# A nanobody interface with a Mesorhizobium lysozyme inhibitor domain protein

The starting design is a 118-residue nanobody modelled against a C-type lysozyme inhibitor domain-containing protein from Mesorhizobium, where it lies across several strands and their adjoining loops. Every structure and binding outcome here is computed, and none is measured.

Target sequence: MAESTSEAQPRMASYNCAGGALVTVENFGSSVHVVGPEGESLDLPASPATQRNRYGEGSDAIVIEGREALLMQRGHEPLTCMR

Starting nanobody: EVQLVESGGGLVQPGGSLTLSCAASGFTFSSSTMAWYRQAPGKKRELVAAILSSGLADYMDSVKGRFTISRDNAKNSVYLQMNSLRAEDTAVYYCARISDEYGGPASWGQGTLVTVSS

Predicted structure:
């Protein structure tokens, strides 16, 4: 378990992802709005609600640590992203 | 030349536990995202869990709270601890290296069979 004392996640971020895809994340603290590589929109609450590294609902989730992100969606391969 | 070798599968009773291992070679393991997939009879392959090079991990809802993915970069290995196993977990389990170019599995092994039966 590492306490993240580095910079807080930015309010808006664009991630460069595998395959040249672009993913955009707007971080509201208790939730995120994610625009996926095909322009699809996801609104994901923090899960667990007290943490800032995972946002998920049902079969969709994004995990963010530092400049890395991992987007997992039902029916899709996991997408590894960097900002 | 990439090789991924899964092991640890077997027959286990419902409610039981099993640890799968995956030995990796032929690539820079410590900088790669790794994942476990499974394929049950008559179903398409599905993602189970993934782990970033940093050790940050996540799980599909069907296994969250029961399965734990981990990695040991010194041994070039990734593991899947499976607890509270159910019949629906019966599948061939595959270790995969996730492509930073494609976003999906770039390489995977031959799989290891897990059967959960009374």
């Amino acid at each position: 378990m590492a306490e993240s004392t580095s910079e807080a996640q930015p309010r808006m971020a664009s991630y460069n992802c595998a395959g040249g895809a672009l993913v955009t994340v707007e971080n509201f603290g208790s939730s995120v709005h994610v625009v996926g590589p095909e322009g699809e929109s996801l609104d994901l609450p923090a899960s667990p609600a007290t943490q800032r590294n995972r946002y998920g609902e049902g079969s969709d989730a994004i995990v963010i640590e530092g400049r890395e992100a991992l987007l997992m969606q039902r029916g899709h391969e996991p997408l590894t992203c960097m900002r | 030349e990439v090789q991924l070798v899964e092991s640890g599968g077997g027959l286990v009773q419902p409610g039981g536990s099993l640890t799968l291992s995956c030995a990796a070679s032929g690539f820079t393991f410590s900088s790669s995202t790794m994942a476990w997939y499974r394929q049950a009879p008559g179903k398409k392959r599905e993602l189970v869990a993934a782990i970033l090079s940093s050790g940050l991990a996540d799980y599909m809802d069907s296994v969250k709270g029961r399965f734990t993915i981990s990695r040991d970069n010194a041994k070039n290995s990734v593991y899947l601890q499976m607890n509270s196993l159910r019949a629906e977990d019966t599948a061939v389990y595959y270790c995969a290296r996730i492509s930073d170019e494609y976003g999906g599995p770039a390489s995977w092994g031959q799989g290891t069979l897990v059967t959960v039966s009374s």

Numbering is sequential along each chain, and residues belong to the binder unless marked as the target's.

In CDR2, Leu52 rests on target Glu68 and Leu70, Leu56 meets target Val63 and Glu65, and Asp58 forms a salt bridge with target Arg54. In the framework, Leu47 and Met60 cover target Met72, while Tyr37 and Arg45 make polar contacts with target Glu77. CDR3 sets Ile98 against target Pro78 and links Glu101 to target Gly19 through a backbone hydrogen bond.

## The CDR2 face and its rim

Asp58Phe puts an aromatic ring in place of the acid that pairs with target Arg54 and leans on target Val63. In silico, affinity declines relative to the start, which remains the working design. The variant has no reliable placement on the target, perhaps because the ring adds bulk and cannot hydrogen-bond to the arginine.

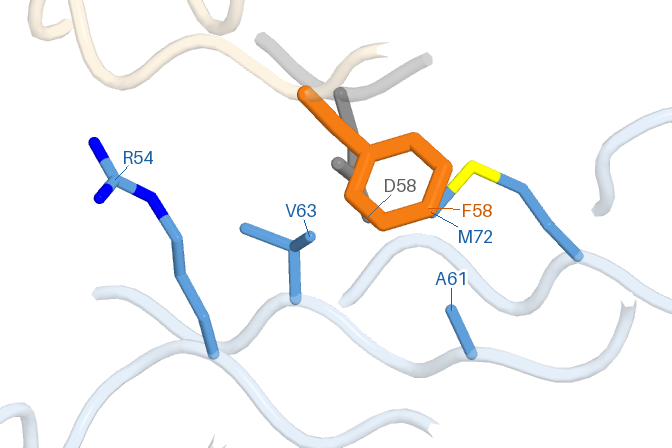
Asp58Phe, with the old side chain in gray, the new one in orange, and target Arg54, Ala61, Val63 and Met72 in blue. In every panel, a dashed line is a polar contact in that particular model; only those that persist from model to model count as bonds in the text.

Ser54Thr and Gly104Ser alter two marginal contacts, the first near target Glu65 and Glu68, the second near target Glu77 and Pro78. The pair is predicted to weaken binding and is dropped. The complex is uncertain, and such faint original contacts do not explain the loss.

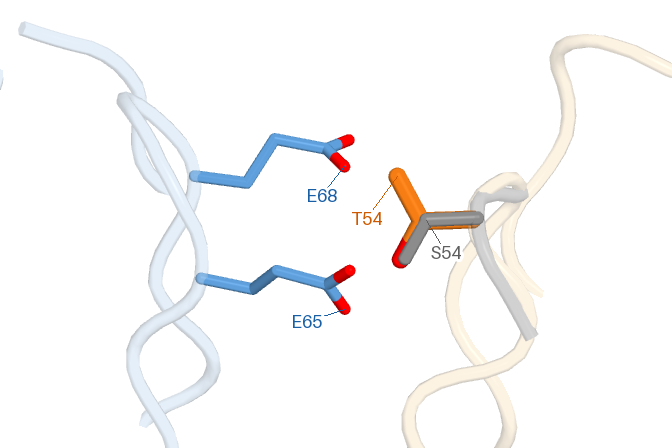
Ser54Thr, overlaid on the earlier pose beside target Glu65 and Glu68.

Tyr102Asn and Pro105Arg replace a ring that grazes target Ala18 and Gly19 and a proline that grazes target Glu77. The bottom line is poorer predicted binding, with no dependable pose. An arginine could pair with the nearby acid, but removing proline may loosen CDR3.

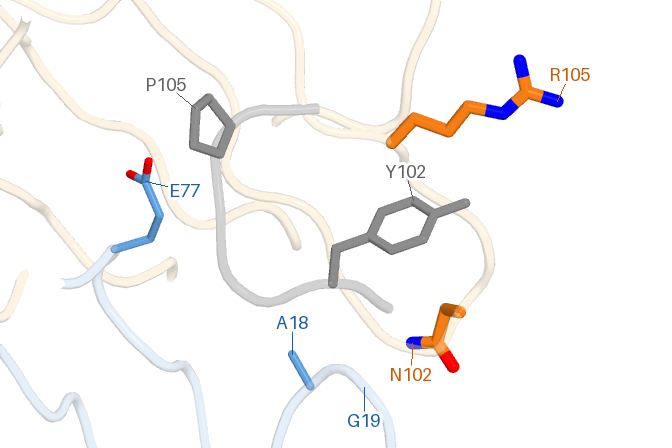
Tyr102Asn and Pro105Arg, overlaid on the earlier pose near target Ala18, Gly19 and Glu77.

Thr33Lys adds a charge in CDR1 where threonine skims target Thr80, and Ala50Asp adds one where alanine skims target Leu70 and Met72. Modelled affinity falls, and no clear arrangement emerges. Burying an acid against two hydrophobic side chains is one plausible cost, though the lysine may also contribute.

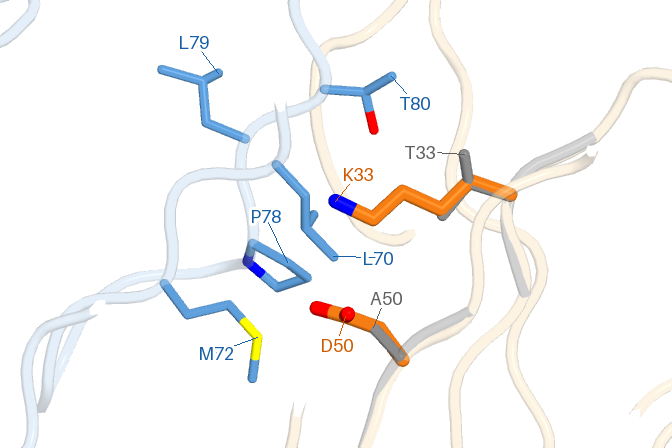
Ala50Asp and Thr33Lys, overlaid on the earlier pose with target Leu70, Met72 and Thr80.

Ser53Trp, Leu56Phe and Tyr102Trp enlarge three side chains. Leu56 sits against target Val63 and Glu65, whereas Ser53 only brushes target Glu68, and Tyr102 target Ala18 and Gly19. Our screen predicts weaker binding and cannot place the variant with confidence. The larger rings may crowd the interface.

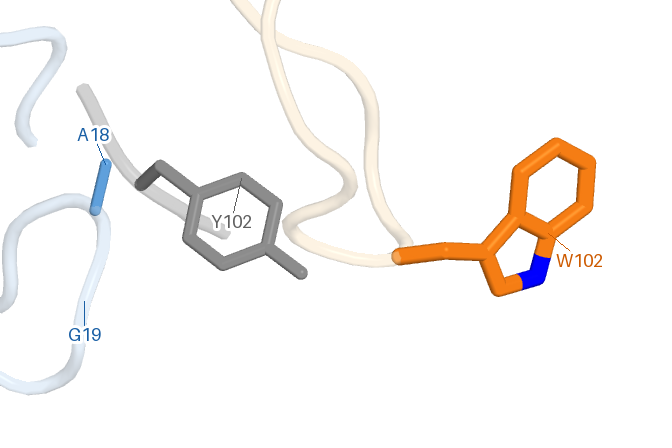
Tyr102Trp, overlaid on the earlier pose near target Ala18 and Gly19.

Asp58Thr swaps the salt-bridge partner of target Arg54 for a neutral, branched residue. The result is poorer computed binding and an unresolved pose. Polarity alone seems insufficient here, since threonine's hydroxyl may not reach as far as the carboxylate does.

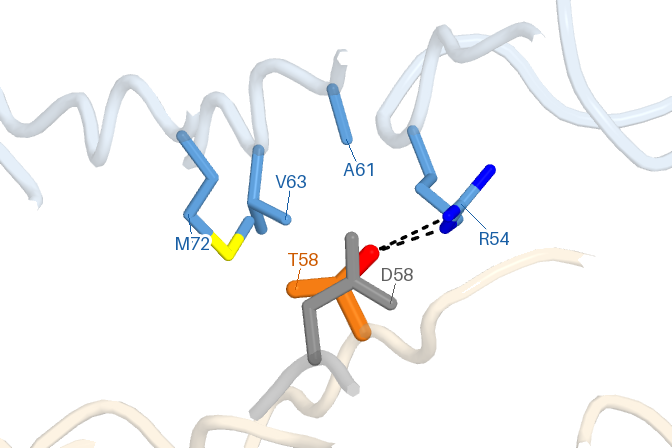
Asp58Thr among target Arg54, Ala61, Val63 and Met72.

Ser53Tyr, Leu56Thr and Tyr102Phe add a ring near target Glu68, shorten the leucine lying on target Val63 and Glu65, and remove a hydroxyl from the residue beside target Ala18 and Gly19. Predicted affinity declines, so the start is still the working design. With no trustworthy complex to inspect, lost leucine packing is only a possible cause.

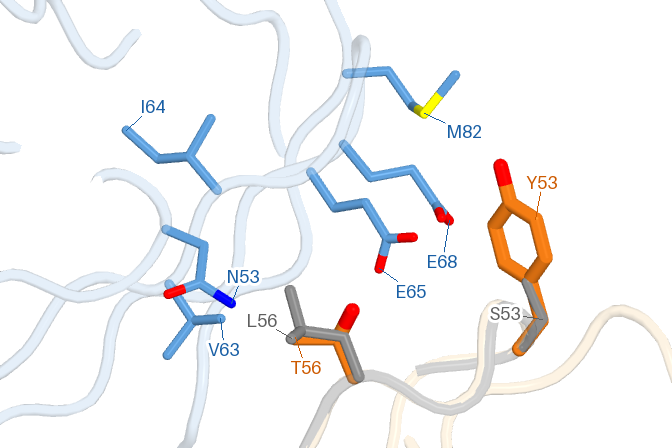
Leu56Thr and Ser53Tyr, overlaid on the earlier pose with target Val63, Glu65 and Glu68.

## CDR3 and the charged contacts of CDR2

Tyr102Gly removes the ring at the edge of target Ala18 and Gly19, while Gly104Pro restricts the backbone near target Glu77 and Pro78. The pair is predicted to strengthen binding greatly, and the variant becomes the working design. Gly102 still only grazes the same two residues, and Pro104 grazes target Glu77, so their contacts do not explain the gain. Together they may let CDR3 adopt a more suitable shape.

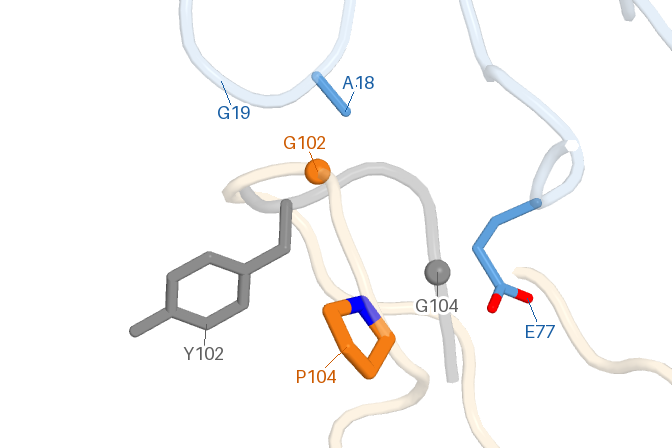
Tyr102Gly and Gly104Pro near target Ala18, Gly19 and Glu77.

Asp58Tyr, Asp100Ser and Pro105Val span both loops. In the working design, Asp58 pairs with target Arg54, Asp100 shares a backbone hydrogen bond with target Gly19, and Pro105 skims target Glu77. The verdict is much poorer predicted binding, without a settled pose. Tyrosine may fit position 58 as badly as phenylalanine appears to, but the CDR3 mutations could matter too.

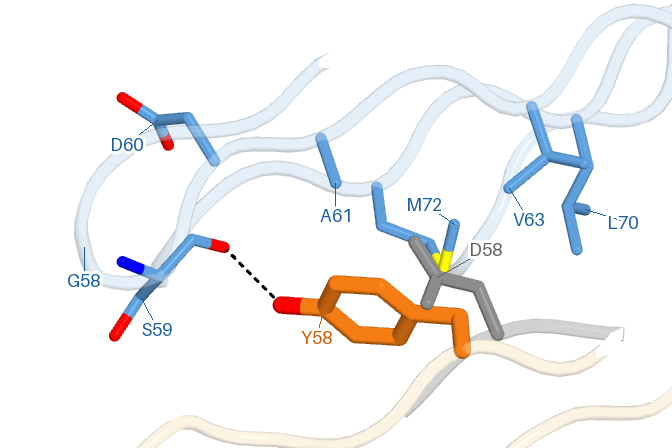
Asp58Tyr with target Gly58, Ala61, Val63, Leu70 and Met72.

Asp100Tyr alone changes the residue whose backbone bonds to target Gly19. In silico, affinity drops far below that of the working design, and the placement becomes uncertain. A backbone bond needs no particular side chain, so the ring may instead disturb how this version of the loop sits.

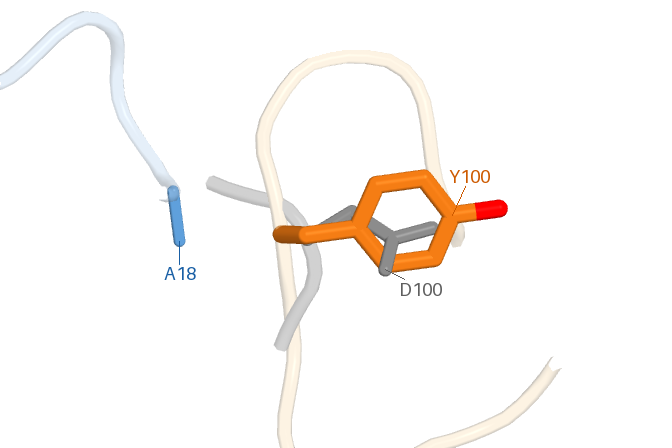
Asp100Tyr, overlaid on the earlier pose beside target Ala18.

Ser54Asp replaces a serine that now hydrogen-bonds to target Glu68, and Pro105Leu replaces the proline bordering target Glu77. Our screen predicts much weaker binding and yields no convincing complex. Repulsion between Asp54 and target Glu68 is a likely contributor, as is loss of the proline's constraint.

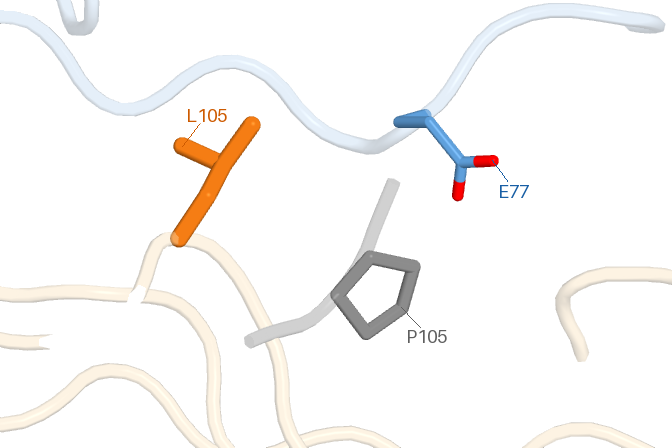
Pro105Leu, overlaid on the earlier pose beside target Glu77.

Asp58Glu lengthens the acid that meets target Arg54 and Val63, and Gly102Arg adds a long side chain near target Ala18 and Gly19. The bottom line is far poorer predicted binding, and the working design stands.

Glu58 keeps the salt bridge and contacts target Ala61, Val63 and Met72. Arg102 lies against target Ala18 and Pro37 and pairs with target Glu38. Some packing is gained elsewhere, but Ser54 loses its bond to target Glu68, Ala50 leaves target Pro78, and Met60 leaves target Met72. The longer side chains may shift the binder at a cost that the added salt bridge cannot repay.

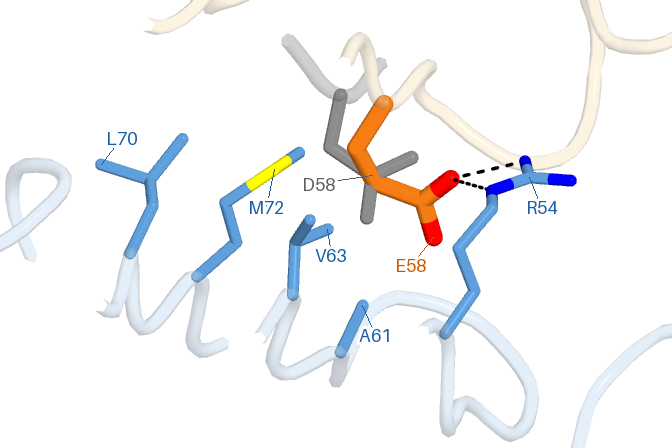
Asp58Glu with target Arg54, Ala61, Val63, Leu70 and Met72.

## The strands around target Leu70 and Thr80

Leu52Asn puts an amide of similar size where leucine rests on target Glu68, Leu70 and Thr80. Modelled affinity improves greatly, and the mutation is carried forward.

Asn52 hydrogen-bonds to target Glu68 and Thr80, and Leu56 gains packing against target Glu68, Ala69 and Leu70. The Tyr37 bond to target Glu77 and the Met60 contact with target Met72 are lost. This single mutation probably helps by satisfying polar groups that leucine could only cover, while letting CDR2 settle closer.

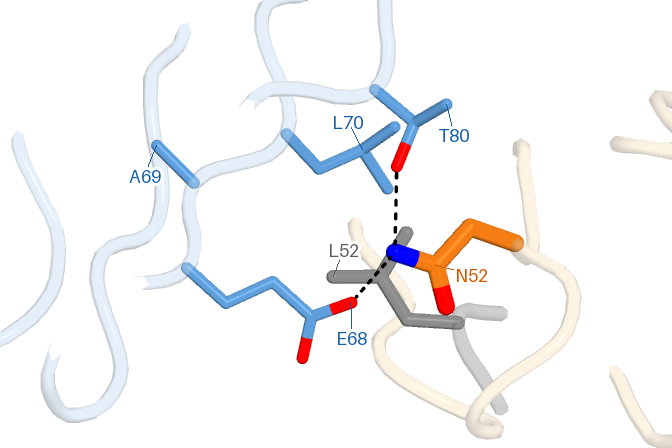
Leu52Asn with target Glu68, Ala69, Leu70 and Thr80.

Ala50Met enlarges the alanine touching target Pro78, and Gly103Asn adds a side chain at the fringe of target Glu77. The pair is predicted to weaken binding sharply, leaves no reliable pose, and is discarded. Tight space at position 50 would fit both this and the Ala50Asp variant, though neither isolates the position.

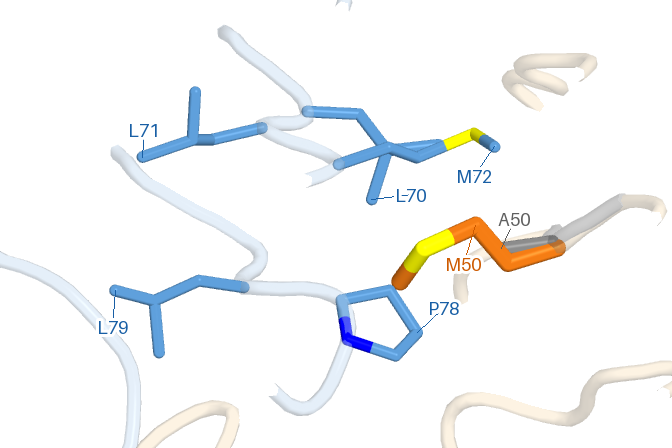
Ala50Met, overlaid on the earlier pose with target Leu70, Met72 and Pro78.

Asp58Asn, Asp100Tyr and Gly103Arg change the acid paired with target Arg54, the residue backbone-bonded to target Gly19, and the glycine skimming target Glu77. The result is improved predicted binding, and all three enter the working design.

Asn58 hydrogen-bonds to target Arg54 and to the backbone of target Ala61 and Leu70, while nestling against target Val63, Leu70 and Met72. An amide keeps aspartate's size but can donate hydrogen bonds as well as accept them, which may suit this site. Tyr100 lies against target Ala18, Pro78 and Leu79 and bonds to that proline's backbone. Arg103 finds no lasting partner, and Ser99 loses a backbone bond to target Glu77.

No one mutation can take the credit. Asp100Tyr alone is strongly unfavorable in the earlier background, so its fit may depend on Asn52 or on its two companions.

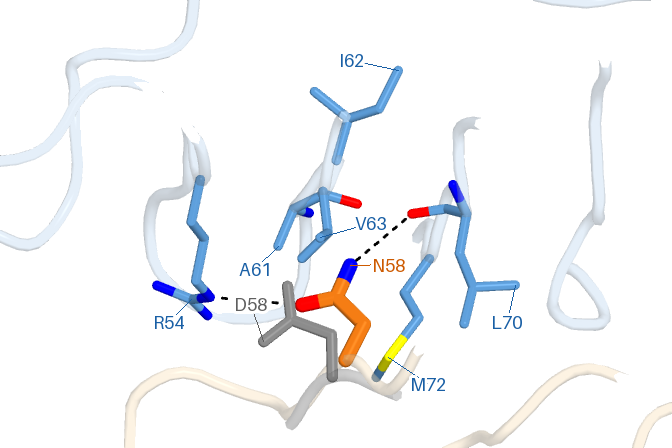
Asp58Asn with target Arg54, Ala61, Val63, Leu70 and Met72.

## The patch at target Pro78 and the loop margins

Thr33Glu and Ser99Val alter light contacts, the first with target Pro78 and Thr80 and the second with target Glu77. Computed affinity falls steeply, and the complex is poorly defined. An extra acid may be unwelcome on this acidic surface, or valine may distort CDR3, but the contacts do not settle the matter.

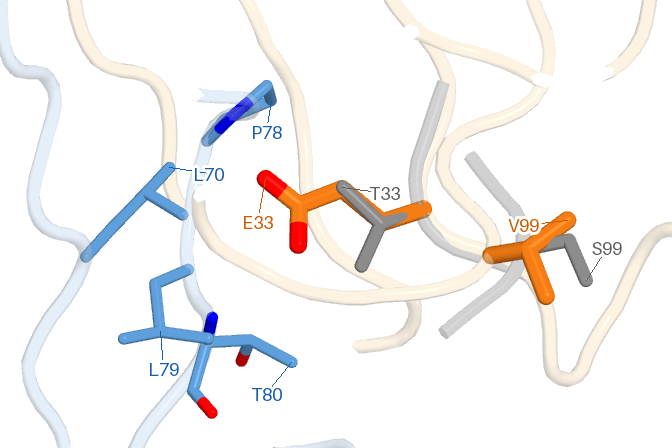
Thr33Glu and Ser99Val, overlaid on the earlier pose with target Leu70, Pro78, Leu79 and Thr80.

Pro104Gly restores the original glycine where proline now has no persistent target contact. Our screen predicts essentially unchanged binding, and Pro104 stays. Glycine makes no stable contact either, so the proline's rigidity seems dispensable in this background.

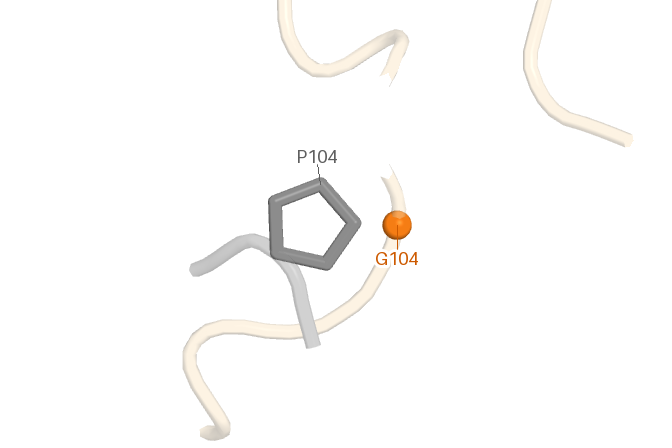
Pro104Gly, with no target residue close enough to draw.

Ser54Thr adds a methyl group to the residue bonded to target Glu68, and Glu101Ser shortens one that brushes target Gly19. Predicted binding is about the same, and neither is kept. Thr54 preserves the hydrogen bond and also leans on target Glu68, while Ser101 has no steady partner. Retaining the hydroxyl probably makes the change at position 54 tolerable here, although the earlier variant pairing it with Gly104Ser fares worse.

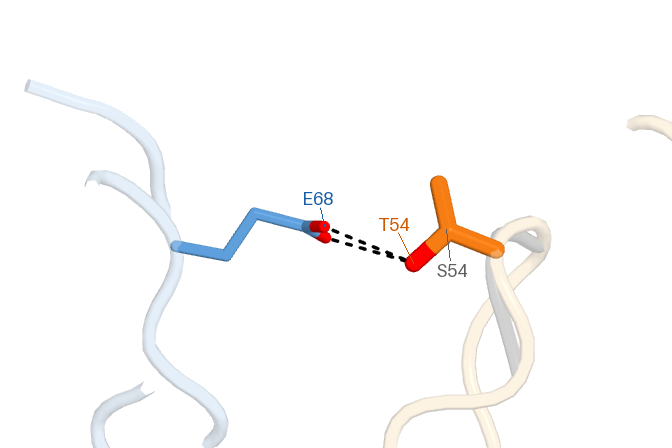
Ser54Thr beside target Glu68.

Ala57Gly, Ile98Leu and Tyr100Arg change an alanine grazing target Val63 and Leu70, an isoleucine on target Glu77 and Pro78, and the ring against target Ala18, Pro78 and Leu79. In silico, affinity declines relative to the working design. Gly57 keeps the faint contacts, Leu98 retains only target Pro78, and Arg100 merely skims target Gly19. Ser99 gains hydrogen bonds to target Glu77, but these may not make up for the lost tyrosine packing, which is the most visible change.

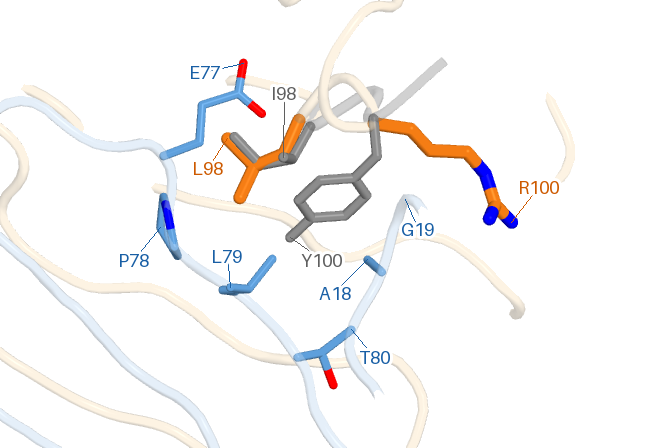
Tyr100Arg and Ile98Leu with target Ala18, Gly19, Glu77, Pro78 and Leu79.

## The whole interface

The best design carries Leu52Asn, Asp58Asn, Asp100Tyr, Tyr102Gly, Gly103Arg and Gly104Pro. It is predicted to bind far better than the start, and its interface is modelled with confidence.

Final nanobody: EVQLVESGGGLVQPGGSLTLSCAASGFTFSSSTMAWYRQAPGKKRELVAAINSSGLANYMDSVKGRFTISRDNAKNSVYLQMNSLRAEDTAVYYCARISYEGRPPASWGQGTLVTVSS

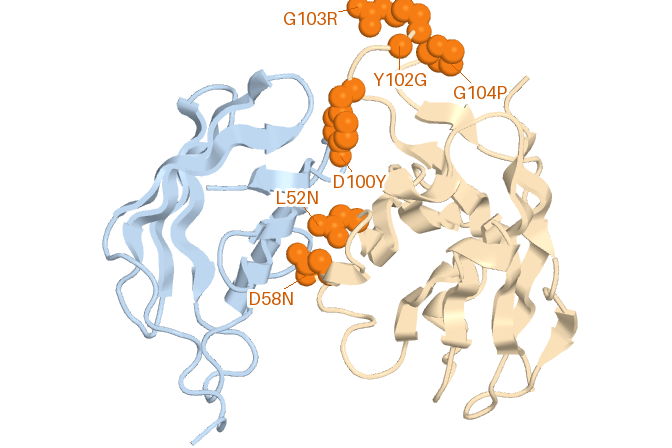
The final complex, with the target in pale blue, the binder in pale orange, and side chains that differ from the start as orange spheres.

The predictions favor a CDR2 that meets the target's strands with compact polar side chains: asparagine at 52 for target Glu68 and Thr80, a hydroxyl at 54 for target Glu68, and asparagine at 58 for target Arg54 and the nearby backbone. Leu56 supplies hydrophobic packing between them. From the framework, Asp61 provides the salt bridge to target Arg54.

Around target Pro78, they favor nonpolar contact from Leu47, a small Ala50 and Ile98, joined by tyrosine at 100 when the other final mutations are present. Positions 101 and 104 appear more forgiving in this design.

The predictions disfavor aromatic residues or threonine at 58. On the less certain evidence of combined mutations, they also argue against glutamate at 58, larger residues at 50, rings at 53, a charge at 33, an acid at 54, arginine at 100, and replacing Leu56 or Pro105.